# Designing a minibinder against a MerR family regulator

The target is a MerR family transcriptional regulator from Paenibacillaceae.

Target sequence: MLTVGEAAERLGITAYTLRYYEKIRLLPEPARRGPGKARLYSEEDLRFIRFLLSLKDTGMSLAHIAIFVKDGCLLDRAPSGNEDLTDAVTNRLDILQQHYTELEAQQAKLSEIMALTREKIEFYSDVLISRGEKFRGSGEQHLN

Starting binder: NEEEEILRELAEYARALLKEAGDGSYSEEELALMVEFFRDFIREMMEDGISKEEIERILASIIKEMDPELAEMIIAVGRAKQ

A model of the two together, with the target as the first chain:
Amino acid sequence: MLTVGEAAERLGITAYTLRYYEKIRLLPEPARRGPGKARLYSEEDLRFIRFLLSLKDTGMSLAHIAIFVKDGCLLDRAPSGNEDLTDAVTNRLDILQQHYTELEAQQAKLSEIMALTREKIEFYSDVLISRGEKFRGSGEQHLN
Amino acid sequence: NEEEEILRELAEYARALLKEAGDGSYSEEELALMVEFFRDFIREMMEDGISKEEIERILASIIKEMDPELAEMIIAVGRAKQ
């Protein structure tokens, strides 16, 4: 179990950013445990929070992220077995399916950028090799 | 008292930052809801012993990054309390 300060450090954000996100219901609030009822984060809590922050970082709207945070795990809340649960699960599934399509588009774009970057790396590497050969007596060819 | 005065000053600072960030796009109701949210948050930071100057920096950082989507979440939290 981790304190709010320890959790924030692991997540790469400030403790007050973590508390702010919890207060606006962008992230789930951890259970209060132990003497003094401190905010304590489990490894499972951190995995879920990292997932939500990754959704945010990859462009999911905050309104959609908040839907995942609402009421925690719907299946664990002892549902009455009514249509409201089915609608809630379907809505979450639709959001994830839509985001997965966006992630595929981002992956394709990233692949293009990686190829272009590799070409540029090769170009500048060749320039450096040519300059080394020039210092040994070989001519260099192009610089840009 | 002194703590109430500091809270009032910080809430006014948050209000000014919100007005600047929104550039006139928030209604008076929306602004009031956001200020109440930040008043509660400021109170928590003061209870943790955070200095006035550091609270100002935290508020500026949060509100500077705030876009319409974050503002809508804050407003929704405030409306849920009504």
């Amino acid at each position: 179990m981790l304190t709010v300060g320890e959790a924030a450090e692991r997540l790469g954000i400030t403790a007050y950013t973590l508390r702010y996100y919890e207060k606006i219901r962008l992230l789930p609030e951890p259970a209060r445990r132990g003497p003094g009822k401190a905010r304590l984060y489990s490894e499972e809590d951190l995995r879920f929070i990292r997932f939500l922050l990754s959704l945010k970082d990859t462009g999911m709207s905050l309104a959609h992220i908040a839907i995942f945070v609402k009421d925690g795990c719907l299946l664990d809340r002892a549902p009455s077995g009514n249509e409201d649960l089915t609608d809630a699960v379907t809505n979450r599934l639709d959001i994830l399916q839509q985001h997965y399509t966006e992630l595929e588009a981002q992956q394709a774009k990233l692949s293009e950028i990686m190829a272009l970057t590799r070409e540029k790396i090769e170009f500048y590497s060749d320039v450096l090799i040519s300059r080394g050969e020039k210092f040994r007596g070989s001519g260099e060819q192009h610089l840009n | 008292n002194e703590e109430e005065e500091i809270l009032r000053e910080l809430a006014e600072y948050a209000r000014a930052l919100l007005k600047e960030a929104g550039d006139g796009s928030y209604s008076e109701e929306e602004l009031a809801l956001m200020v109440e949210f930040f008043r509660d948050f400021i109170r928590e930071m003061m209870e943790d012993g955070i200095s006035k100057e550091e609270i100002e920096r935290i508020l500026a950082s949060i509100i500077k990054e705030m876009d319409p989507e974050l503002a809508e979440m804050i407003i929704a939290v405030g409306r849920a309390k009504q």

All structures and binding outcomes here are computed estimates, and none has been tested by experiment.

Step 1. F41→M/E44→D is evaluated against the starting binder, our first reference, and the predicted effect on binding is neutral. Both positions are on binder helix 2. F41 lies against the target's Y16, Y20 and K23, and methionine keeps the latter two. The shorter D44 still forms salt bridges with the target's R19 and K23, so either acid seems to serve. Neither change is kept.

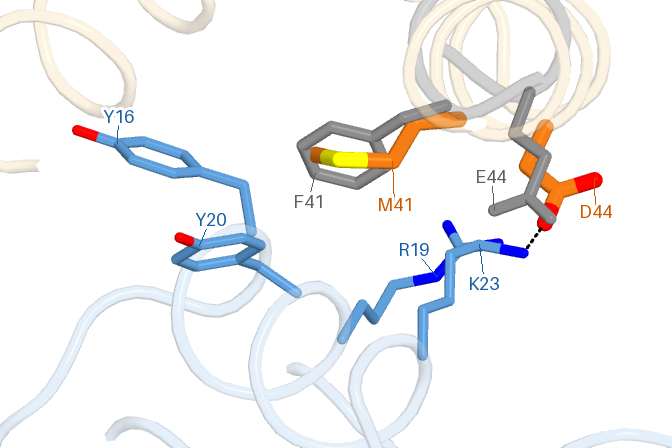
F41→M/E44→D beside the target's Y16, R19, Y20 and K23, with old side chains in gray, new ones in orange and target residues in blue. The close-ups each come from a single predicted structure, whose polar contacts are dashed; the text follows the consensus of the predictions, so the two can differ.

Step 2. I62→L/A80→E comes out as a predicted improvement on the reference. On helix 3, leucine meets the target's Y20 as isoleucine did, and the binder's F38 now joins it on that ring. On helix 4, A80 only grazed the target's R25, whereas glutamate forms a salt bridge with it. Either the nonpolar fit or the charge pair could explain the gain. Both changes enter the reference.

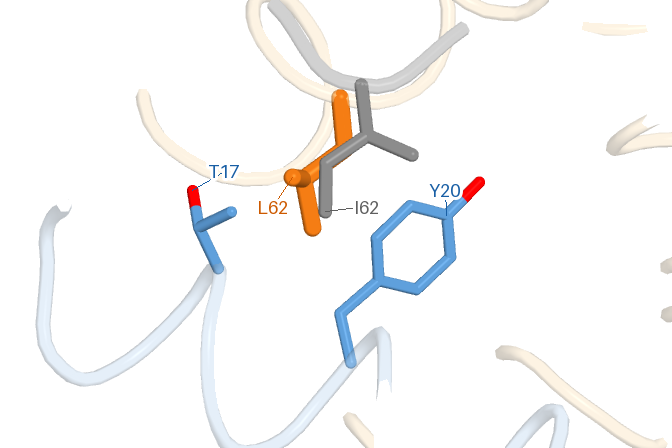
I62→L with the target's T17 and Y20.

Step 3. L62→N/L70→A/M73→F is predicted to reduce affinity sharply. In the reference, the binder's L62 touches the target's Y20, while L70 and M73 on helix 4 meet the target's own L62, with M73 also reaching I24 and L26. The variant cannot be placed reliably on the target. A polar amide, a stub and a rigid ring together probably spoil this hydrophobic fit, and all three are dropped.

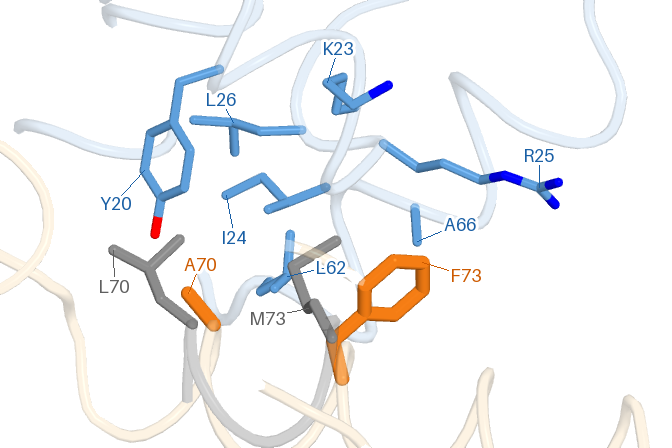
M73→F and L70→A with the target's Y20, K23, I24, R25, L26, L62 and A66.

Step 4. Once F41→M/E69→L is made, the binder is expected to grip more loosely than the reference. M41 again loses the target's Y16. E69, on helix 4, rests against the target's S61 and L62 and hydrogen bonds to the backbone of the latter. Leucine cannot make that bond and touches the target's A63 instead. Nearby, the binder's M73 trades the target's L62 for A66. Since F41→M was part of a neutral pair earlier, the lost hydrogen bond is the likelier cause. The reference stands.

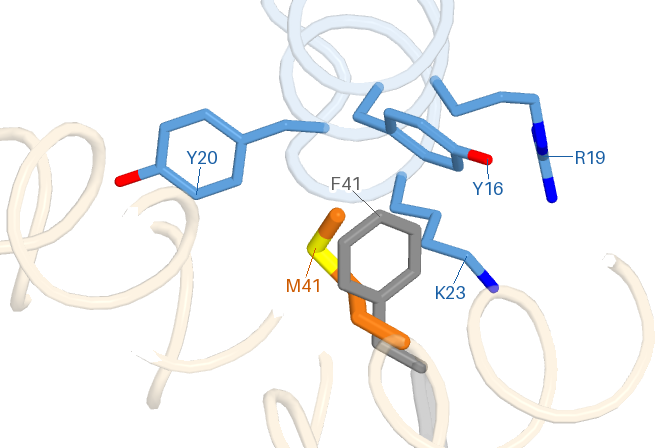
F41→M with the target's Y16, R19, Y20 and K23.

Step 5. Relative to the reference, F37→Q/L62→V gives a much poorer predicted binder. F37, on helix 2, spans the target's Y20, K23 and I24, and the binder's L62 also leans on Y20. Glutamine replaces a broad nonpolar face with an amide, and valine shortens the reach from helix 3. No dependable complex emerges, perhaps because Y20 loses cover from two helices at once. The pair is discarded.

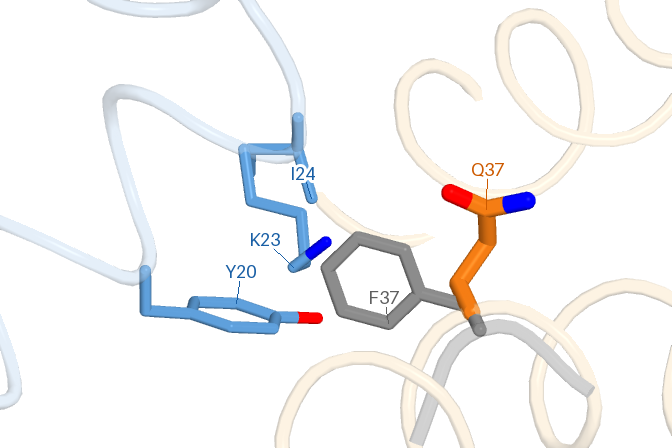
F37→Q with the target's Y20, K23 and I24.

Step 6. For F38→L/L62→R, the computed call on binding is strongly unfavorable. Both original binder residues touch the target's Y20. Leucine offers less surface than the helix 2 phenylalanine, and arginine brings a charge into a nonpolar cluster. Either could be disruptive, but the binding arrangement is too uncertain to say which. Neither is kept.

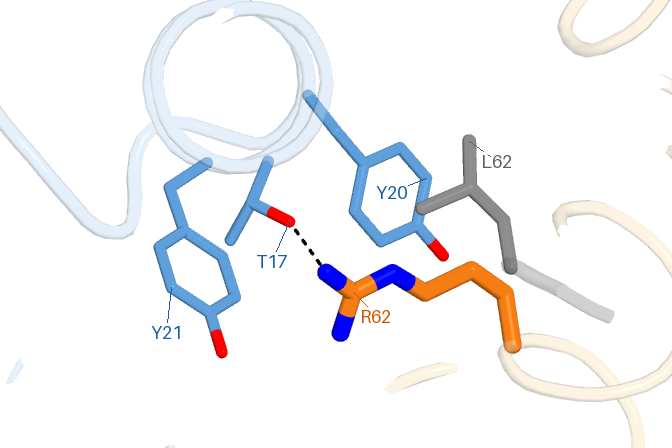
L62→R with the target's T17, Y20 and Y21.

Step 7. L70→D/V77→A marks a large predicted regression from the reference. These helix 4 residues cover two aliphatic side chains, with L70 on the target's L62 and V77 on its I24. Aspartate is costly to bury against a leucine, and alanine has less reach than valine. That may be why the model finds no convincing placement. The reference is unchanged.

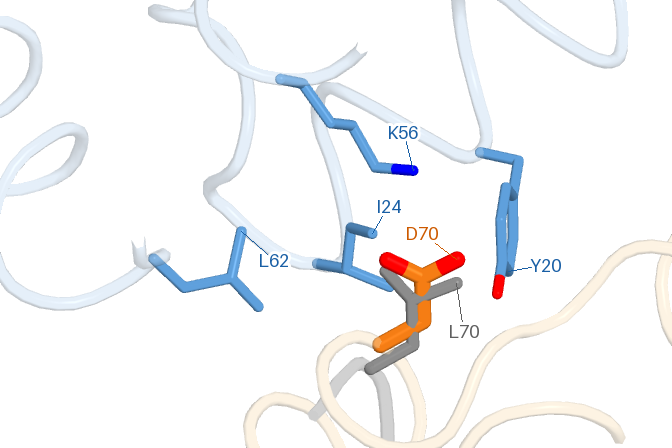
L70→D with the target's Y20, I24, K56 and L62.

Step 8. D48→Q/I58→W/V77→A is predicted to lower affinity. On helix 3, tryptophan keeps isoleucine's contact with the target's Y16, adds Y20 and hydrogen bonds to T17. However, Q48 on helix 2 gives up the salt bridge to the target's R19 and only brushes Y16, while A77 loses the target's I24. The new contacts apparently do not cover the losses, and the set is dropped. A complex still forms with A77, which points to L70→D as the greater problem in step 7.

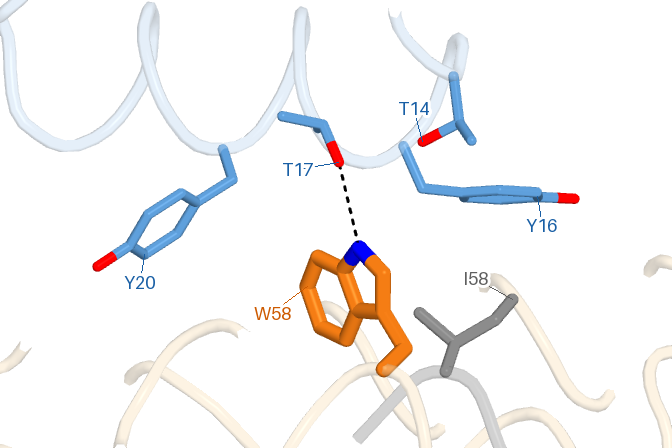
I58→W with the target's T14, Y16, T17 and Y20.

Step 9. With I58→A/M66→N, the modeled binder grips more tightly than the reference. Alanine still touches the target's Y16 despite its size. In the loop before helix 4, M66 had only a glancing contact with the target's Y20, and asparagine makes no lasting contact at all. The binder's F41 also reaches the target's R19. These contacts do little to explain the gain, though a polar residue may suit the loop better. Both changes are carried forward.

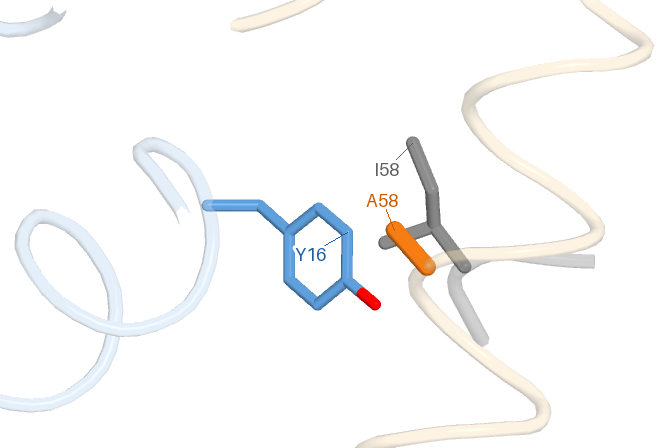
I58→A with the target's Y16.

Step 10. F37→Y/E80→D makes the binder far poorer than the reference in the prediction. Both changes look conservative, yet the binder no longer settles into a reliable position. Tyrosine adds a hydroxyl where F37 fits against the target's Y20, K23 and I24, and aspartate shortens the side chain that paired with the target's R25. A hydroxyl with no room or partner is a plausible cause, but this pair cannot establish it. Both are dropped.

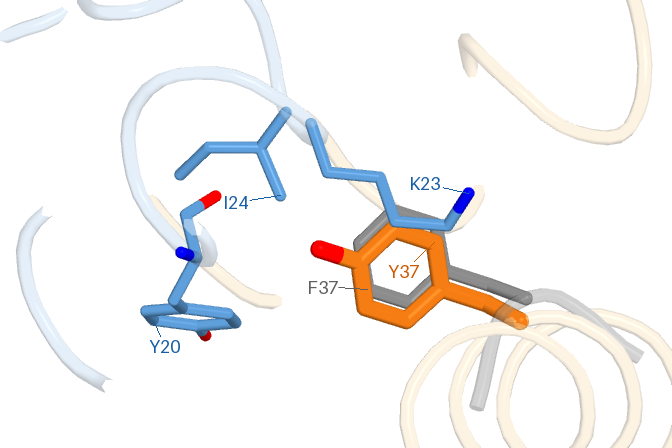
F37→Y with the target's Y20, K23 and I24.

Step 11. A58→I/I74→V/E80→A is judged neutral for predicted binding. The restored I58 touches the target's Y16, which gains contacts from the binder's M45, D48 and I50 but loses the binder's L62. On helix 4, valine preserves the contact of I74 with the target's Y20. A80 gives up the salt bridge to the target's R25, so that pairing looks dispensable here, making its loss a less likely explanation for step 10. The reference stays.

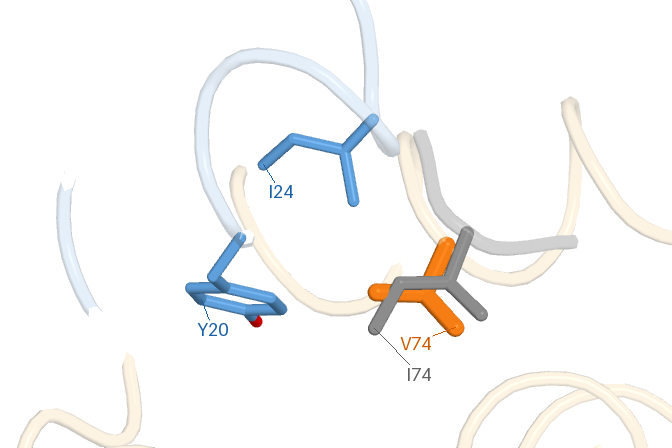
I74→V with the target's Y20 and I24.

Step 12. F37→Q/L62→M/V77→Y is a steep predicted step down from the reference, with no trustworthy bound structure. Glutamine again removes the ring that spans the target's Y20, K23 and I24. Methionine replaces a leucine now touching the target's Y16 and Y20, and a bulky tyrosine replaces the valine beside its I24 and R25. All three variants that alter F37 have fared badly, which suggests it matters, although none alters it alone. Nothing is kept.

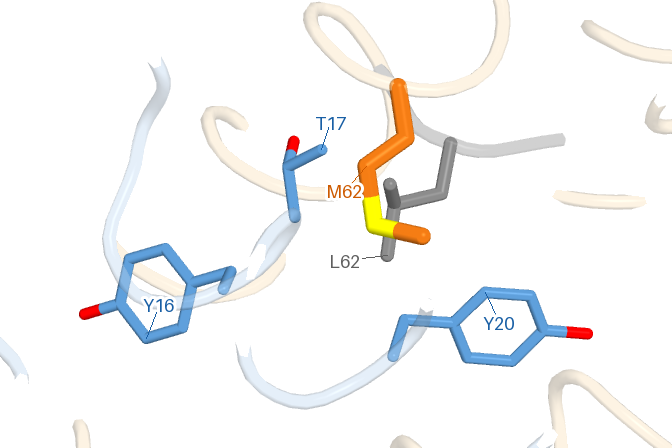
L62→M with the target's Y16, T17 and Y20.

Step 13. M45→A/K81→S greatly reduces predicted affinity. M45, on helix 2, only skims the target's Y16, and K81, on helix 4, sits near the like charge of the target's K23. Neither replacement holds a contact, and the binder's F41 loses the target's R19. Such modest losses do not explain so large a drop, especially as removing a repulsion should help. M45 might support the binder's own fold. Both changes are discarded.

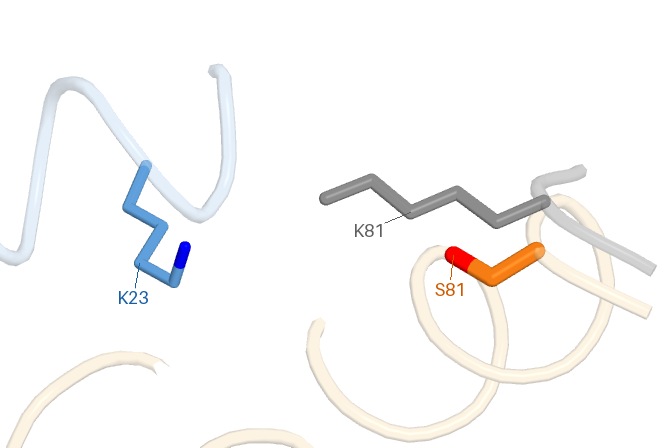
K81→S with the target's K23.

Step 14. After A58→I/I74→V, the binder is expected to hold on about as tightly as the reference, which stays in place. I58 and V74 retain the contacts with the target's Y16 and Y20, respectively. This is step 11 with E80 left intact, and the similar result implies that its salt bridge adds little. By inference, I62→L may have mattered more in step 2. Likewise, restoring I58 at no apparent cost hints that M66→N mattered more in step 9.

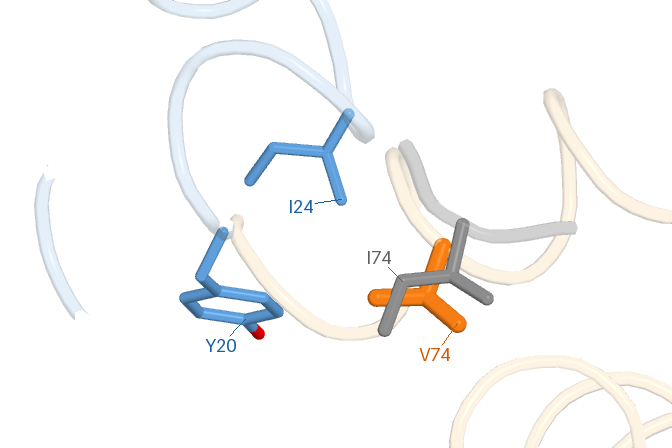
I74→V with the target's Y20 and I24.

Step 15. Compared with the reference, A58→D/K81→A yields a weaker predicted binder. Aspartate still touches the target's Y16, but it puts a charge against a ring where alanine and isoleucine were both comfortable. A81 removes the like-charge pairing with the target's K23, and the binder's M45 gains contacts with the target's Y16 and R19. The cost of partly burying aspartate may be responsible, though both variants lacking K81 have now lost ground. The pair is dropped.

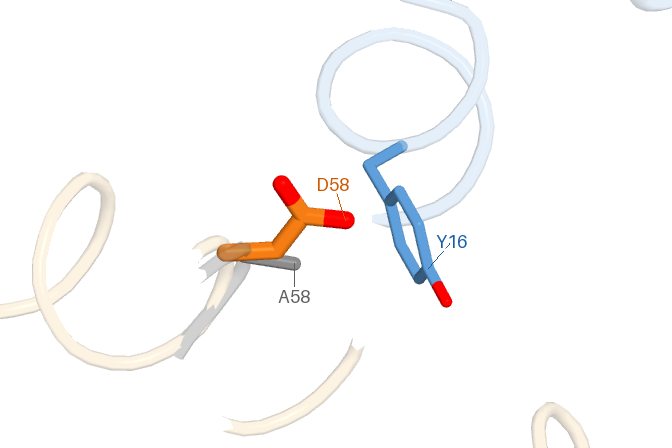
A58→D with the target's Y16.

Step 16. F41→M/I50→Y/I74→V receives a favorable call for predicted binding. M41 keeps the target's Y20 and K23 and trades R19 for Y16, which the binder's M45 also contacts more fully. In the loop after helix 2, I50 had no persistent contact, while tyrosine lightly touches the target's A15 and Y16. V74 stays on the target's Y20. The binder's D48 loses its salt bridge to the target's R19, and K81 no longer sits close to the target's K23. Better enclosure of Y16 may explain the gain, with no single change isolated. All three join the reference.

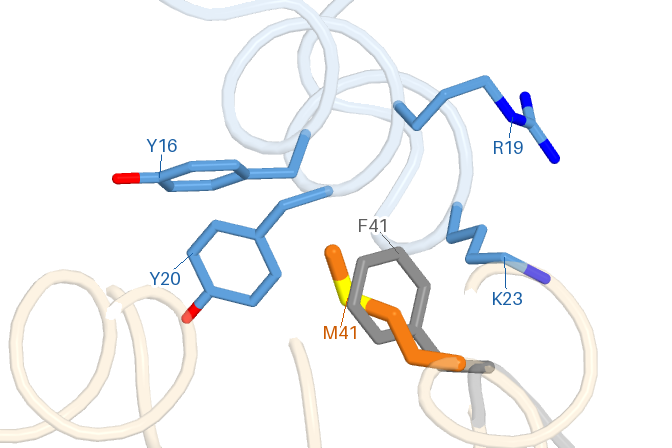
F41→M with the target's Y16, R19, Y20 and K23.

Step 17. M45→L/E69→R is predicted to fall behind the reference. Leucine only grazes the target's Y16, where the longer methionine made firm contact. Arginine still touches the target's L62, but loses S61 and the backbone hydrogen bond. That bond also disappeared in step 4, supporting the idea that glutamate helps anchor this edge. Neither change is kept.

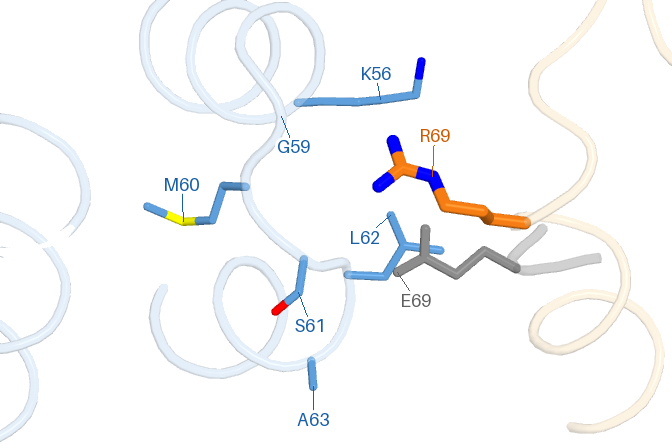
E69→R with the target's K56, G59, M60, S61, L62 and A63.

The best design is the one from step 16, which carries F41→M/I50→Y/I58→A/I62→L/M66→N/I74→V/A80→E. It has a confidently modeled interface and is predicted to bind far better than the starting binder.

Final binder: NEEEEILRELAEYARALLKEAGDGSYSEEELALMVEFFRDMIREMMEDGYSKEEIERALASLIKENDPELAEMVIAVGREKQ

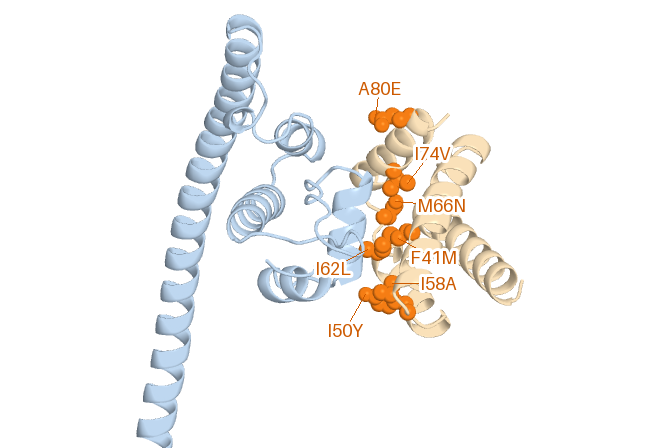
The final complex, with the target in pale blue, the binder in pale orange and side chains that differ from the start as orange spheres.

The predictions favor a continuous nonpolar surface around the target's Y16, Y20, I24 and L62. At the center, the target's Y20 is surrounded by the binder's F37, F38, M41, L62, L70 and V74. Its Y16 takes M41, M45, A58 and L62, while binder residues L70, M73 and V77 cover the patch formed by the target's I24, L26 and L62. The best-supported choices in the binder are phenylalanine at 37, leucine at 62 and 70, and methionine at 45. There is more latitude at 41 (phenylalanine or methionine), 58 (alanine or isoleucine) and 74 (isoleucine or valine).

Around the rim, the models favor acidic binder residues: E69 for its hydrogen bond to the backbone of the target's L62, E44 for the target's R19 and K23, and D40 for K23. E80 pairs with the target's R25 but appears optional. They argue against putting polar or charged side chains at binder positions 37, 58, 62 and 70, shortening M45, or replacing E69 with a residue that loses its hydrogen bond. Because every step combines changes, these preferences are inferred from patterns across the variants.